# Designing a nanobody against a Treponema helix-turn-helix protein

The target is a helix-turn-helix domain protein from Treponema, and the sequence used here may be just one domain of it.

Target sequence: MEKLKIIVGDNIRRLRREYGWTQAYVAENLGVTAPFLTMIESGQRGMSLDLIEKLSELFDVPAASFFVQYSDTSAGVSRQELAALKKRLTLKMIKVIEETLSETNT

Starting nanobody (VHH): QVQLVESGGGLVQAGGSLRLSCAASGFTFSSHIMAWYRQAPGKEREWVAAIGPDGDRTKYADSVKGRFTISRDNAKNTVYLQMNSLKPEDTAVYYCYVYLGREYWGQGTQVTVSA

Predicted structure:
Amino acid sequence: MEKLKIIVGDNIRRLRREYGWTQAYVAENLGVTAPFLTMIESGQRGMSLDLIEKLSELFDVPAASFFVQYSDTSAGVSRQELAALKKRLTLKMIKVIEETLSETNT
Amino acid sequence: QVQLVESGGGLVQAGGSLRLSCAASGFTFSSHIMAWYRQAPGKEREWVAAIGPDGDRTKYADSVKGRFTISRDNAKNTVYLQMNSLKPEDTAVYYCYVYLGREYWGQGTQVTVSA
């Protein structure tokens, strides 16, 4: 069982449970069977990029989110903390751009 | 301890409106998706609506879309369900829900819509 399939499956299960949806409900929206979705969530099956795109639309998250390992214990990062981190990284990128553009002044 | 307490249920005539509230405690409310479910007599519990942590992203079951509005007030740790144009088939016990590594449910509030 490949590590990436486990990561993707865990994210799908987490997001489904955050909405409180059953596997049957999600499978219906994707046009797949419930057993197929069960195998995807457990990491036993991969899925096409087309299916990942459908999941991205259904859960209203970027497709890249499915490939990011979610740590529920060691990282401890809430959605609010993640949003704050995104803002901080954006500001740091802006500062790097400004510094690069102003190199002639130093 | 995680606690979800629903209120605002009652008896209302068809076409009427009700507003449900769910007071939350025991977790970082502003960081989590919140949802409403309902369970009619003799039926399975069904999802009604969900709202993202910031209040920007809302989702609705087809049966309530255009009639129900989910909202939240993160300063008061409260999620709301505004129910307009109520129908007899909306009669159910309404539950507040959050997932924090496991499912948490409120006690439910009864909504009864008479013909």
């Amino acid at each position: 069982m490949e590590k990436l399939k486990i990561i993707v499956g865990d994210n799908i299960r987490r997001l489904r449970r955050e909405y409180g949806w059953t596997q049957a409900y999600v499978a219906e929206n994707l046009g797949v069977t419930a057993p197929f979705l069960t195998m995807i969530e457990s990491g036993q099956r991969g899925m096409s990029l087309d299916l990942i795109e459908k999941l991205s639309e259904l859960f209203d998250v970027p497709a890249a989110s499915f490939f990011v390992q979610y740590s529920d214990t060691s990282a401890g990062v809430s959605r609010q903390e993640l949003a704050a981190l995104k803002k901080r990284l954006t500001l740091k990128m802006i500062k790097v751009i400004e510094e690069t553009l102003s190199e002639t002044n130093t | 301890q995680v606690q979800l307490v629903e209120s605002g249920g009652g008896l209302v005539q068809a076409g009427g409106s009700l507003r449900l509230s769910c007071a939350a405690s025991g977790f970082t409310f502003s960081s989590h998706i919140m949802a409403w479910y309902r369970q009619a007599p003799g039926k399975e519990r069904e999802w009604v609506a969900a709202i993202g942590p910031d209040g920007d992203r809302t989702k609705y079951a087809d049966s309530v879309k255009g009639r129900f509005t989910i909202s939240r007030d993160n300063a008061k740790n409260t999620v709301y369900l505004q129910m307009n144009s109520l129908k007899p088939e909306d009669t159910a016990v309404y539950y507040c829900y959050v997932y924090l590594g496991r499912e948490y449910w409120g006690q439910g509030t009864q909504v009864t819509v008479s013909a």

Numbering runs sequentially along each chain and follows no antibody scheme. Every structure and every effect on binding described here is computed rather than measured.

The site centres on the end of a target helix, R17, E18 and Y19, and the turn that follows, G20 and W21. Alongside lies a second helix end, where target L58 and F59 lead into D60. The starting nanobody covers this surface with its CDRs and part of its framework, placing its Y37 against target G20 and its W47 against target W21. Each candidate is made from the baseline, meaning the best design so far, and compared with it.

1. The first candidate combines S30->E and S31->R in CDR1, where S30 has no steady partner and S31 only grazes target R79 and Q80. It comes out about level in the prediction, so the starting design remains the baseline. E30 finds no lasting contact and R31 just brushes target S78, while the pose shifts and binder Y99 gains a hydrogen bond to target R17. The new charges probably lie too far out on the rim to matter.

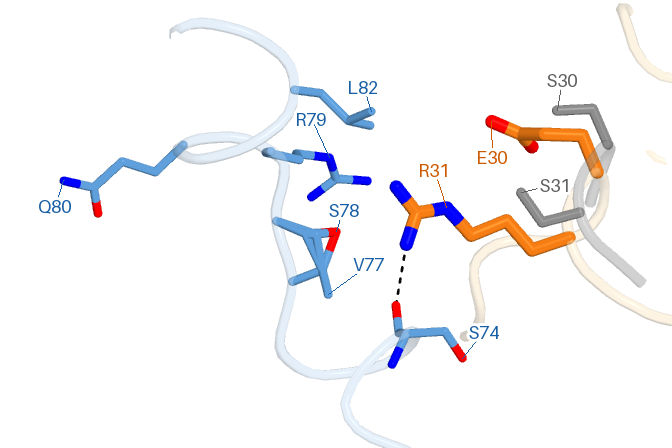
S30->E and S31->R near target S78, R79 and Q80, with old side chains in gray, new ones in orange and target residues in blue. The close-ups each come from a single predicted structure, whose polar contacts are dashed; the text goes by what most predictions agree on, which may be fewer bonds.

2. Y97->Q replaces a CDR3 tyrosine that hydrogen bonds to the backbone of target R17 and rests against target G20. The candidate underperforms in silico and is dropped. No reliable pose emerges, so its contacts are unknown. A glycine leaves the target's main chain exposed, a good surface for a flat ring, and glutamine probably lacks both the face to cover it and the reach of the tyrosine hydroxyl.

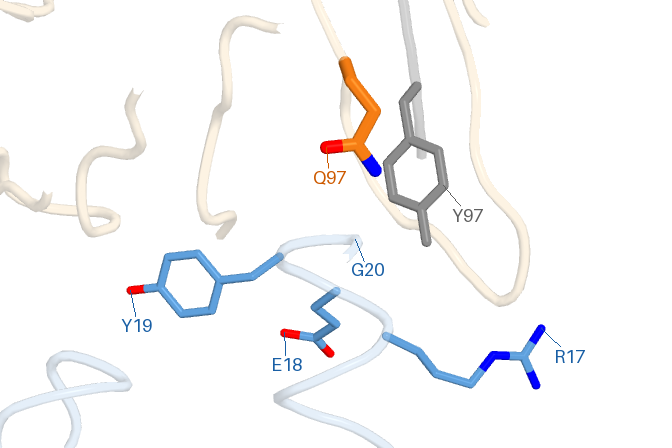
Y97->Q beside target R17, E18, Y19 and G20.

3. A35->R and Y97->M come together. A35 in CDR1 lightly touches target Y19, and binder Y97 spans target R17 and G20. The pair comes out behind in the prediction and is set aside, with its placement uncertain. Methionine cannot supply the hydroxyl's hydrogen bond, and arginine may crowd the alanine's space, but their effects cannot be separated.

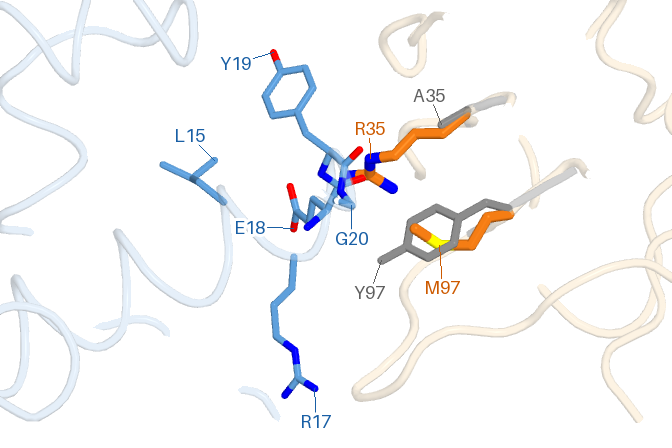
A35->R and Y97->M laid onto the earlier design's pose, with target L15 and R17 through G20.

4. Y97->S puts a small hydroxyl side chain in place of the ring that meets target G20 and the backbone of target R17. This underperforms in silico, and Y97 stays. The variant has no dependable pose, but serine is presumably too short to reach the same partner. Taken with the glutamine result, this suggests that the position needs tyrosine's size and shape as well as a polar tip.

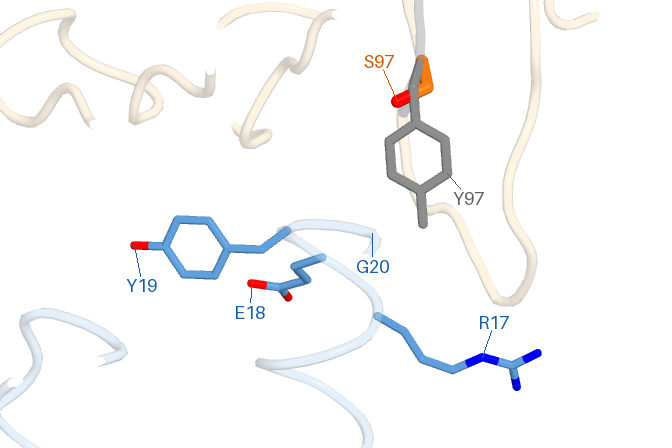
Y97->S laid onto the earlier design's pose, next to target R17 through G20.

5. S31->R is now made alone, at the serine that skims target R79 and Q80. The prediction is essentially unchanged, and the baseline keeps its serine. The pose shifts, yet R31 settles on no target residue. A long, flexible side chain with no partner probably just stays in solvent.

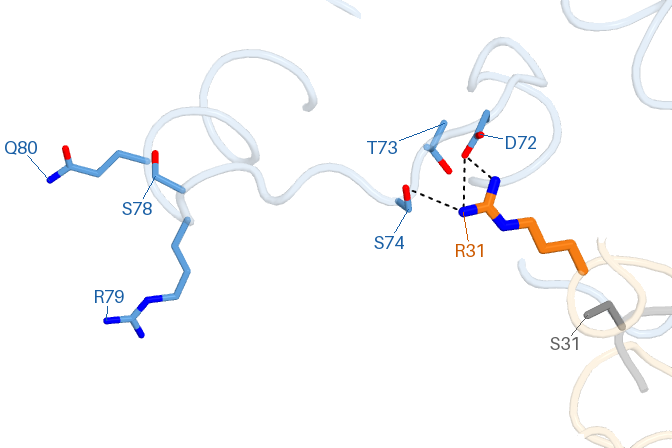
S31->R with the target stretch that includes D72, S78, R79 and Q80.

6. This candidate pairs S30->Y, at a position with no steady contact, with I33->H, at a CDR1 residue that lies against target E18 and Y19. It roughly ties the baseline in silico and is not carried forward. Its pose is too uncertain to show whether histidine takes over the isoleucine's packing, so the contacts cannot explain the tie.

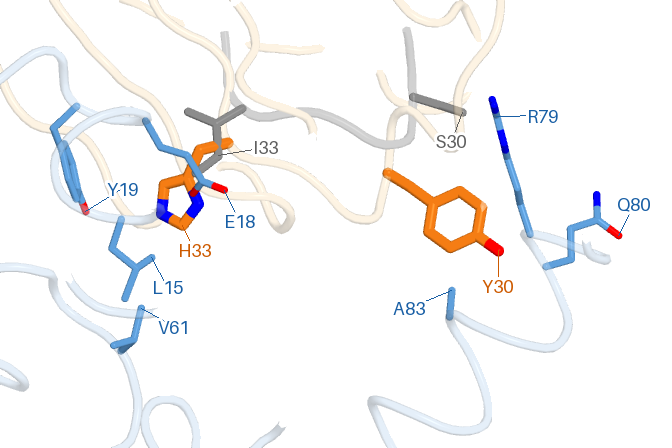
S30->Y and I33->H with target E18, Y19, R79 and Q80.

7. G52->R adds a long, positively charged side chain in CDR2, where glycine makes no regular contact with the target. The candidate comes out far ahead in the prediction and becomes the baseline. In a shifted pose, R52 hydrogen bonds to target Y19 and to the backbone of target F59, and lies against target D60. The likely gain is that a previously unused position now links the two helix ends. Arginine suits such a spot, since the C-terminal end of a helix exposes carbonyl oxygens to its guanidinium group, and the nearby aspartate offers an opposite charge.

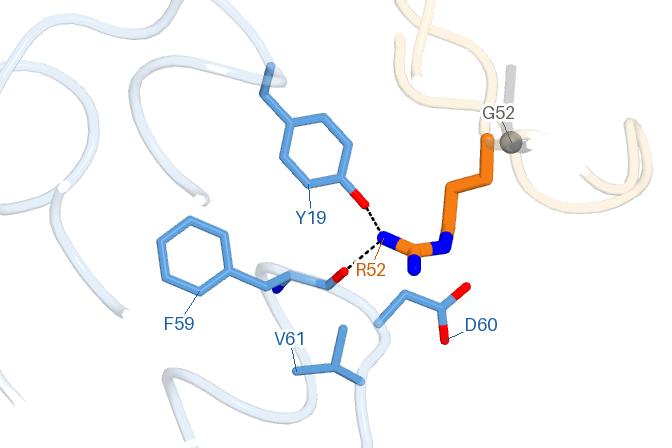
G52->R among target Y19, F59, D60 and V61.

8. R52->F exchanges the arginine touching target Y19, F59 and D60 for an aromatic ring. It underperforms by a wide margin in silico, so R52 is retained. The complex no longer takes a well-defined arrangement. Phenylalanine offers bulk without hydrogen bond donors or charge, which suggests that filling this space is not enough.

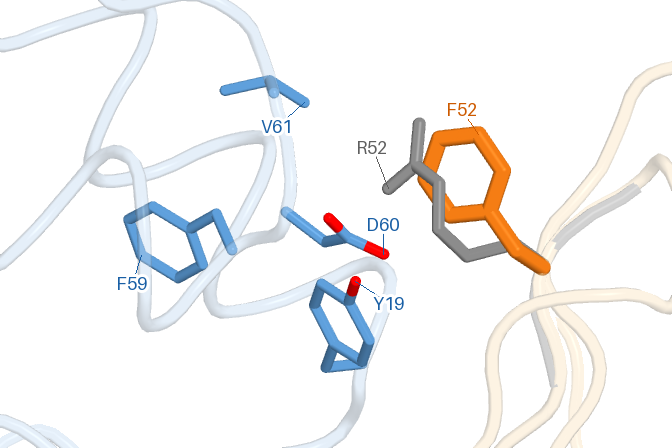
R52->F laid onto the earlier design's pose, with target Y19, F59, D60 and V61.

9. S30->N alters a CDR1 serine that still has no stable contact. The result is about even with the baseline in the prediction, and the substitution is left out. N30 is just as unengaged. Binder Y99 picks up packing against target R14 to no evident benefit, and position 30 again seems to lie outside the working interface.

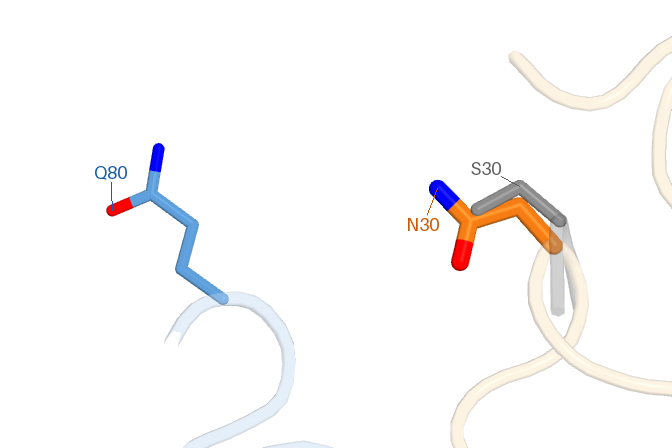
S30->N shown with target Q80.

10. I33->F enlarges the hydrophobic residue that sits on target E18 and Y19. This candidate outperforms the baseline in silico, and F33 is carried forward with R52. The ring touches the same target residues, while binder R52 loses its hydrogen bond to target Y19. A broader, flatter side chain may cover the tyrosine and the glutamate's aliphatic stem more fully, enough to outweigh that loss.

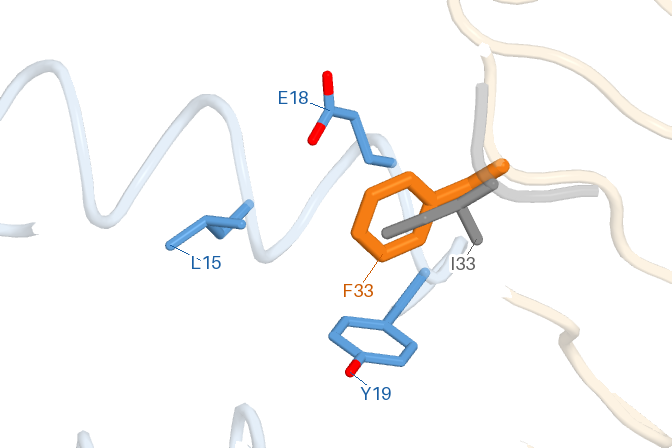
I33->F beside target L15, E18 and Y19.

11. A50->Y introduces a large ring in CDR2, where the alanine methyl presses on target Y19. The candidate falls far behind in the prediction and is discarded. It cannot be placed with confidence. The likeliest reason is steric: if a methyl already reaches the target, a tyrosine may hold the two surfaces apart.

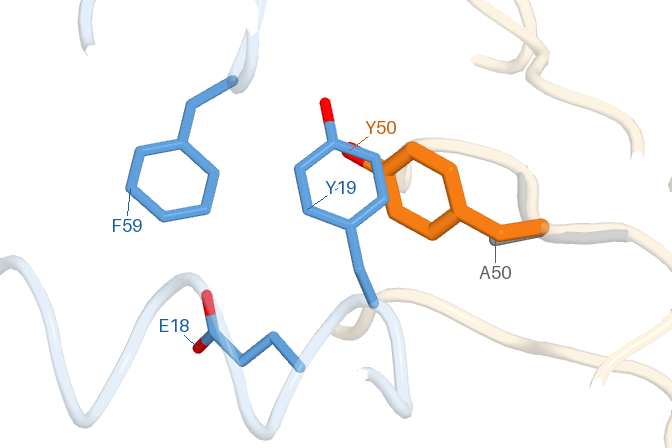
A50->Y laid onto the earlier design's pose, with target E18, Y19 and F59.

12. R57->Y changes a CDR2 arginine that lies along target D60, forming a salt bridge with its side chain and a hydrogen bond to its backbone. In silico it underperforms heavily, and R57 stays. With no trustworthy pose, the cause is open. Losing the interactions with the aspartate may be costly, or a rigid ring may fit poorly where a flexible chain lay.

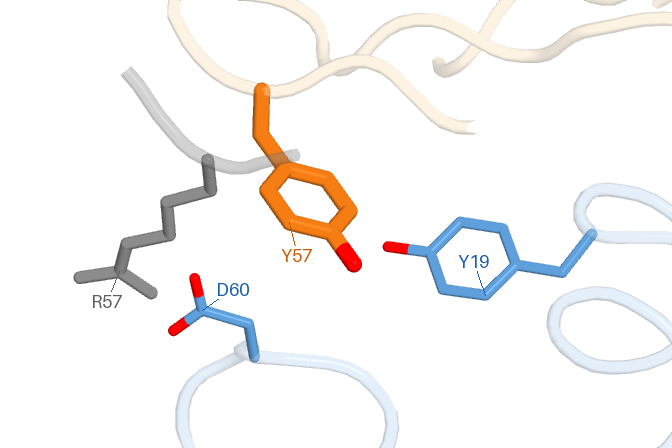
R57->Y near target Y19 and D60.

13. R52->M is combined with Y99->S. In this baseline R52 hydrogen bonds to the backbone of target F59 and D60, and Y99 in CDR3 leans on target R17 and E18. The pair comes out far behind in the prediction and is not kept. No clear pose results. Methionine keeps much of arginine's length without its donors, and serine gives up the ring's packing surface, so either or both could be responsible.

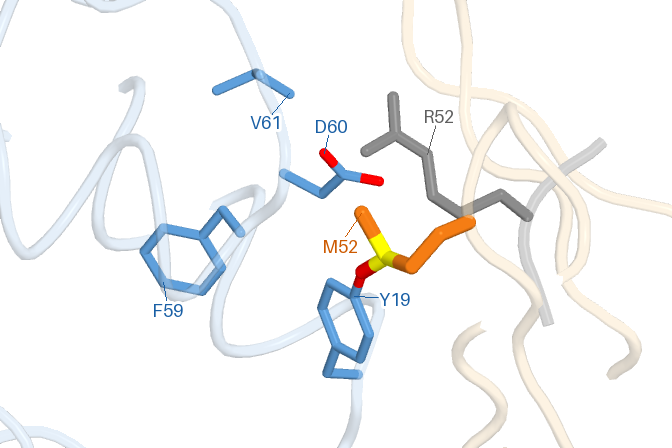
R52->M with target Y19, F59, D60 and V61.

14. R52->W places the largest aromatic side chain where arginine meets the main chain of target F59 and D60. It strongly underperforms in silico, leaving the baseline as it is. The binding geometry is unresolved. Tryptophan does carry an NH donor, but on a rigid, neutral ring, and like phenylalanine it probably cannot mimic a charged group on a flexible arm.

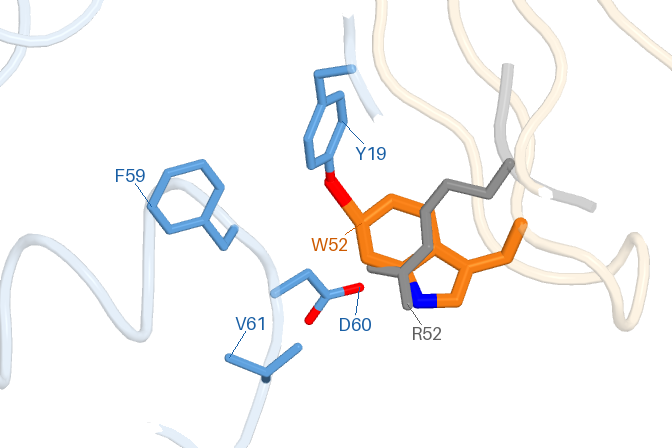
R52->W among target Y19, F59, D60 and V61.

15. A50->R swaps the methyl against target Y19 for a long, charged chain. The prediction puts this candidate far behind, and A50 is kept. There is no convincing pose to inspect. Since tyrosine and arginine differ so much in chemistry and fare alike, size is the probable problem at this position.

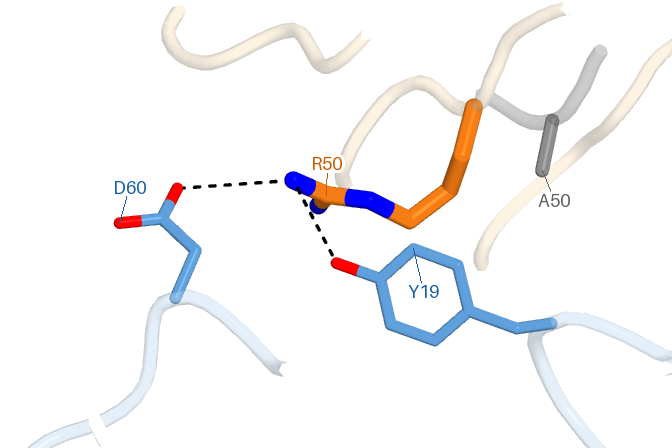
A50->R near target Y19 and D60.

16. S31->D in CDR1 comes with D56->I in CDR2, and neither original residue holds a steady contact with the target. The candidate comes out ahead in the prediction, so both substitutions enter the baseline. Neither new side chain engages the target consistently. Elsewhere, binder R52 regains its hydrogen bond to target Y19, and binder R57 loses its salt bridge to target D60, so that bridge appears dispensable here. Direct contacts do not explain the gain. An effect on loop shape or charge distribution is possible, and neither substitution can be credited alone.

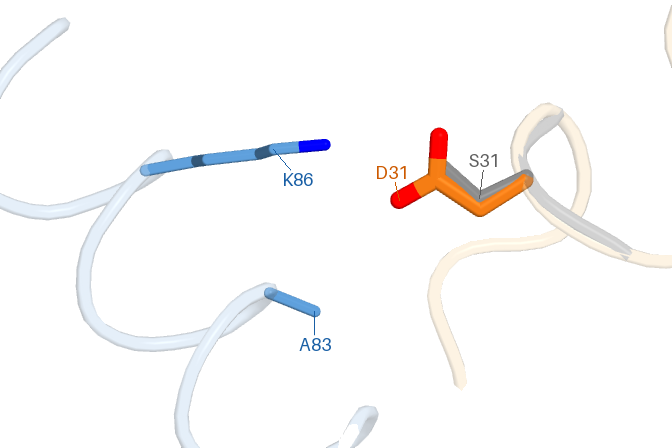
S31->D with target A83 and K86, the old binder laid onto the new pose.

17. F33->A and R52->N shorten two side chains at once. F33 covers target E18 and Y19, while R52 packs against and hydrogen bonds to target Y19 and also bonds to the backbone of target F59 and D60. The candidate underperforms greatly in silico and is dropped. Its pose is indeterminate. Alanine presumably loses the ring's packing and asparagine the arginine's reach, though the share of each is unknown.

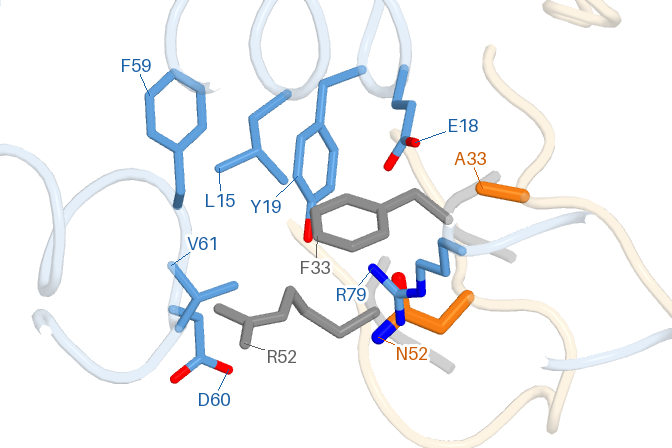
F33->A and R52->N with target E18, Y19, F59 and D60.

18. D31->E lengthens an acidic residue with no fixed partner, and Y99->I replaces the ring lying on target R17 and E18. Together they come out far behind in the prediction, and neither is adopted. The contacts cannot be read reliably. Y99->I is the more plausible cause, since a branched side chain may not cover the helix surface as a ring does, but no candidate isolates it.

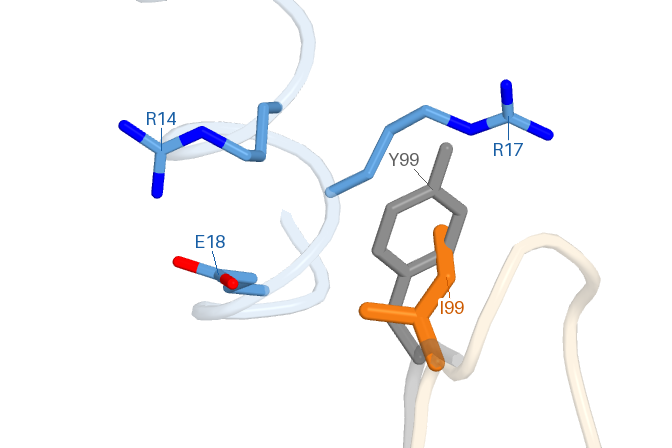
Y99->I laid onto the earlier design's pose, with target R14, R17 and E18.

The best design overall is candidate 16, which carries S31->D, I33->F, G52->R and D56->I. It far outperforms the starting nanobody in silico, and its interface is predicted with moderate confidence.

Final sequence: QVQLVESGGGLVQAGGSLRLSCAASGFTFSDHFMAWYRQAPGKEREWVAAIRPDGIRTKYADSVKGRFTISRDNAKNTVYLQMNSLKPEDTAVYYCYVYLGREYWGQGTQVTVSA

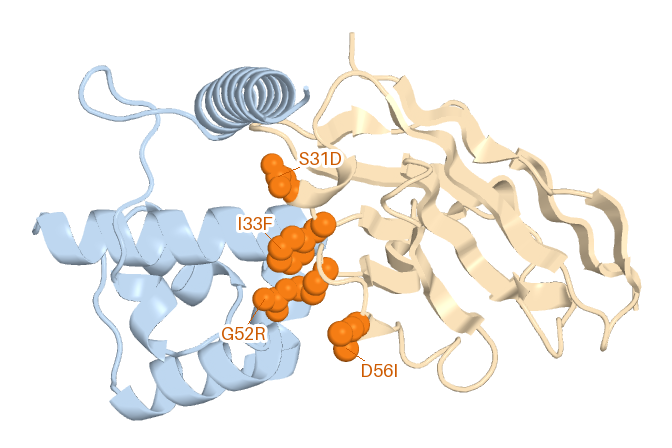
The whole final complex, with the target in pale blue, the binder in pale orange and the side chains that differ from the start as orange spheres.

The predictions favor a binder that surrounds target Y19 and hydrogen bonds to the exposed backbone at both helix ends. The clearest preference is for arginine at binder position 52, which reaches target Y19 and the main chain of target F59 and D60. Around the same tyrosine, the binder does better with phenylalanine than isoleucine at 33, and with a small alanine at 50. Tyrosine is preferred at binder 97, against target G20 and the R17 backbone, and probably at 99, over target R17 and E18, although that evidence comes only from paired substitutions.

Other modelled contacts go untested. Binder Y37 and W47 hydrogen bond to the backbone of target G20 and Y19 respectively, with W47 also covering target G20, W21 and Y25. Binder K59 lies across target Y19 and W21 and bonds to the backbone of target L58, and binder E103 forms a salt bridge with target R17.

On the binder, the predictions argue against bulk at 50, aromatic rings at 52, glutamine or serine at 97, and tyrosine at 57, even though R57 is not among the final contacts. D31 and I56 are favored as a pair, for reasons that remain unclear, while the other changes tried at 30 and 31 show no sign of improving predicted binding.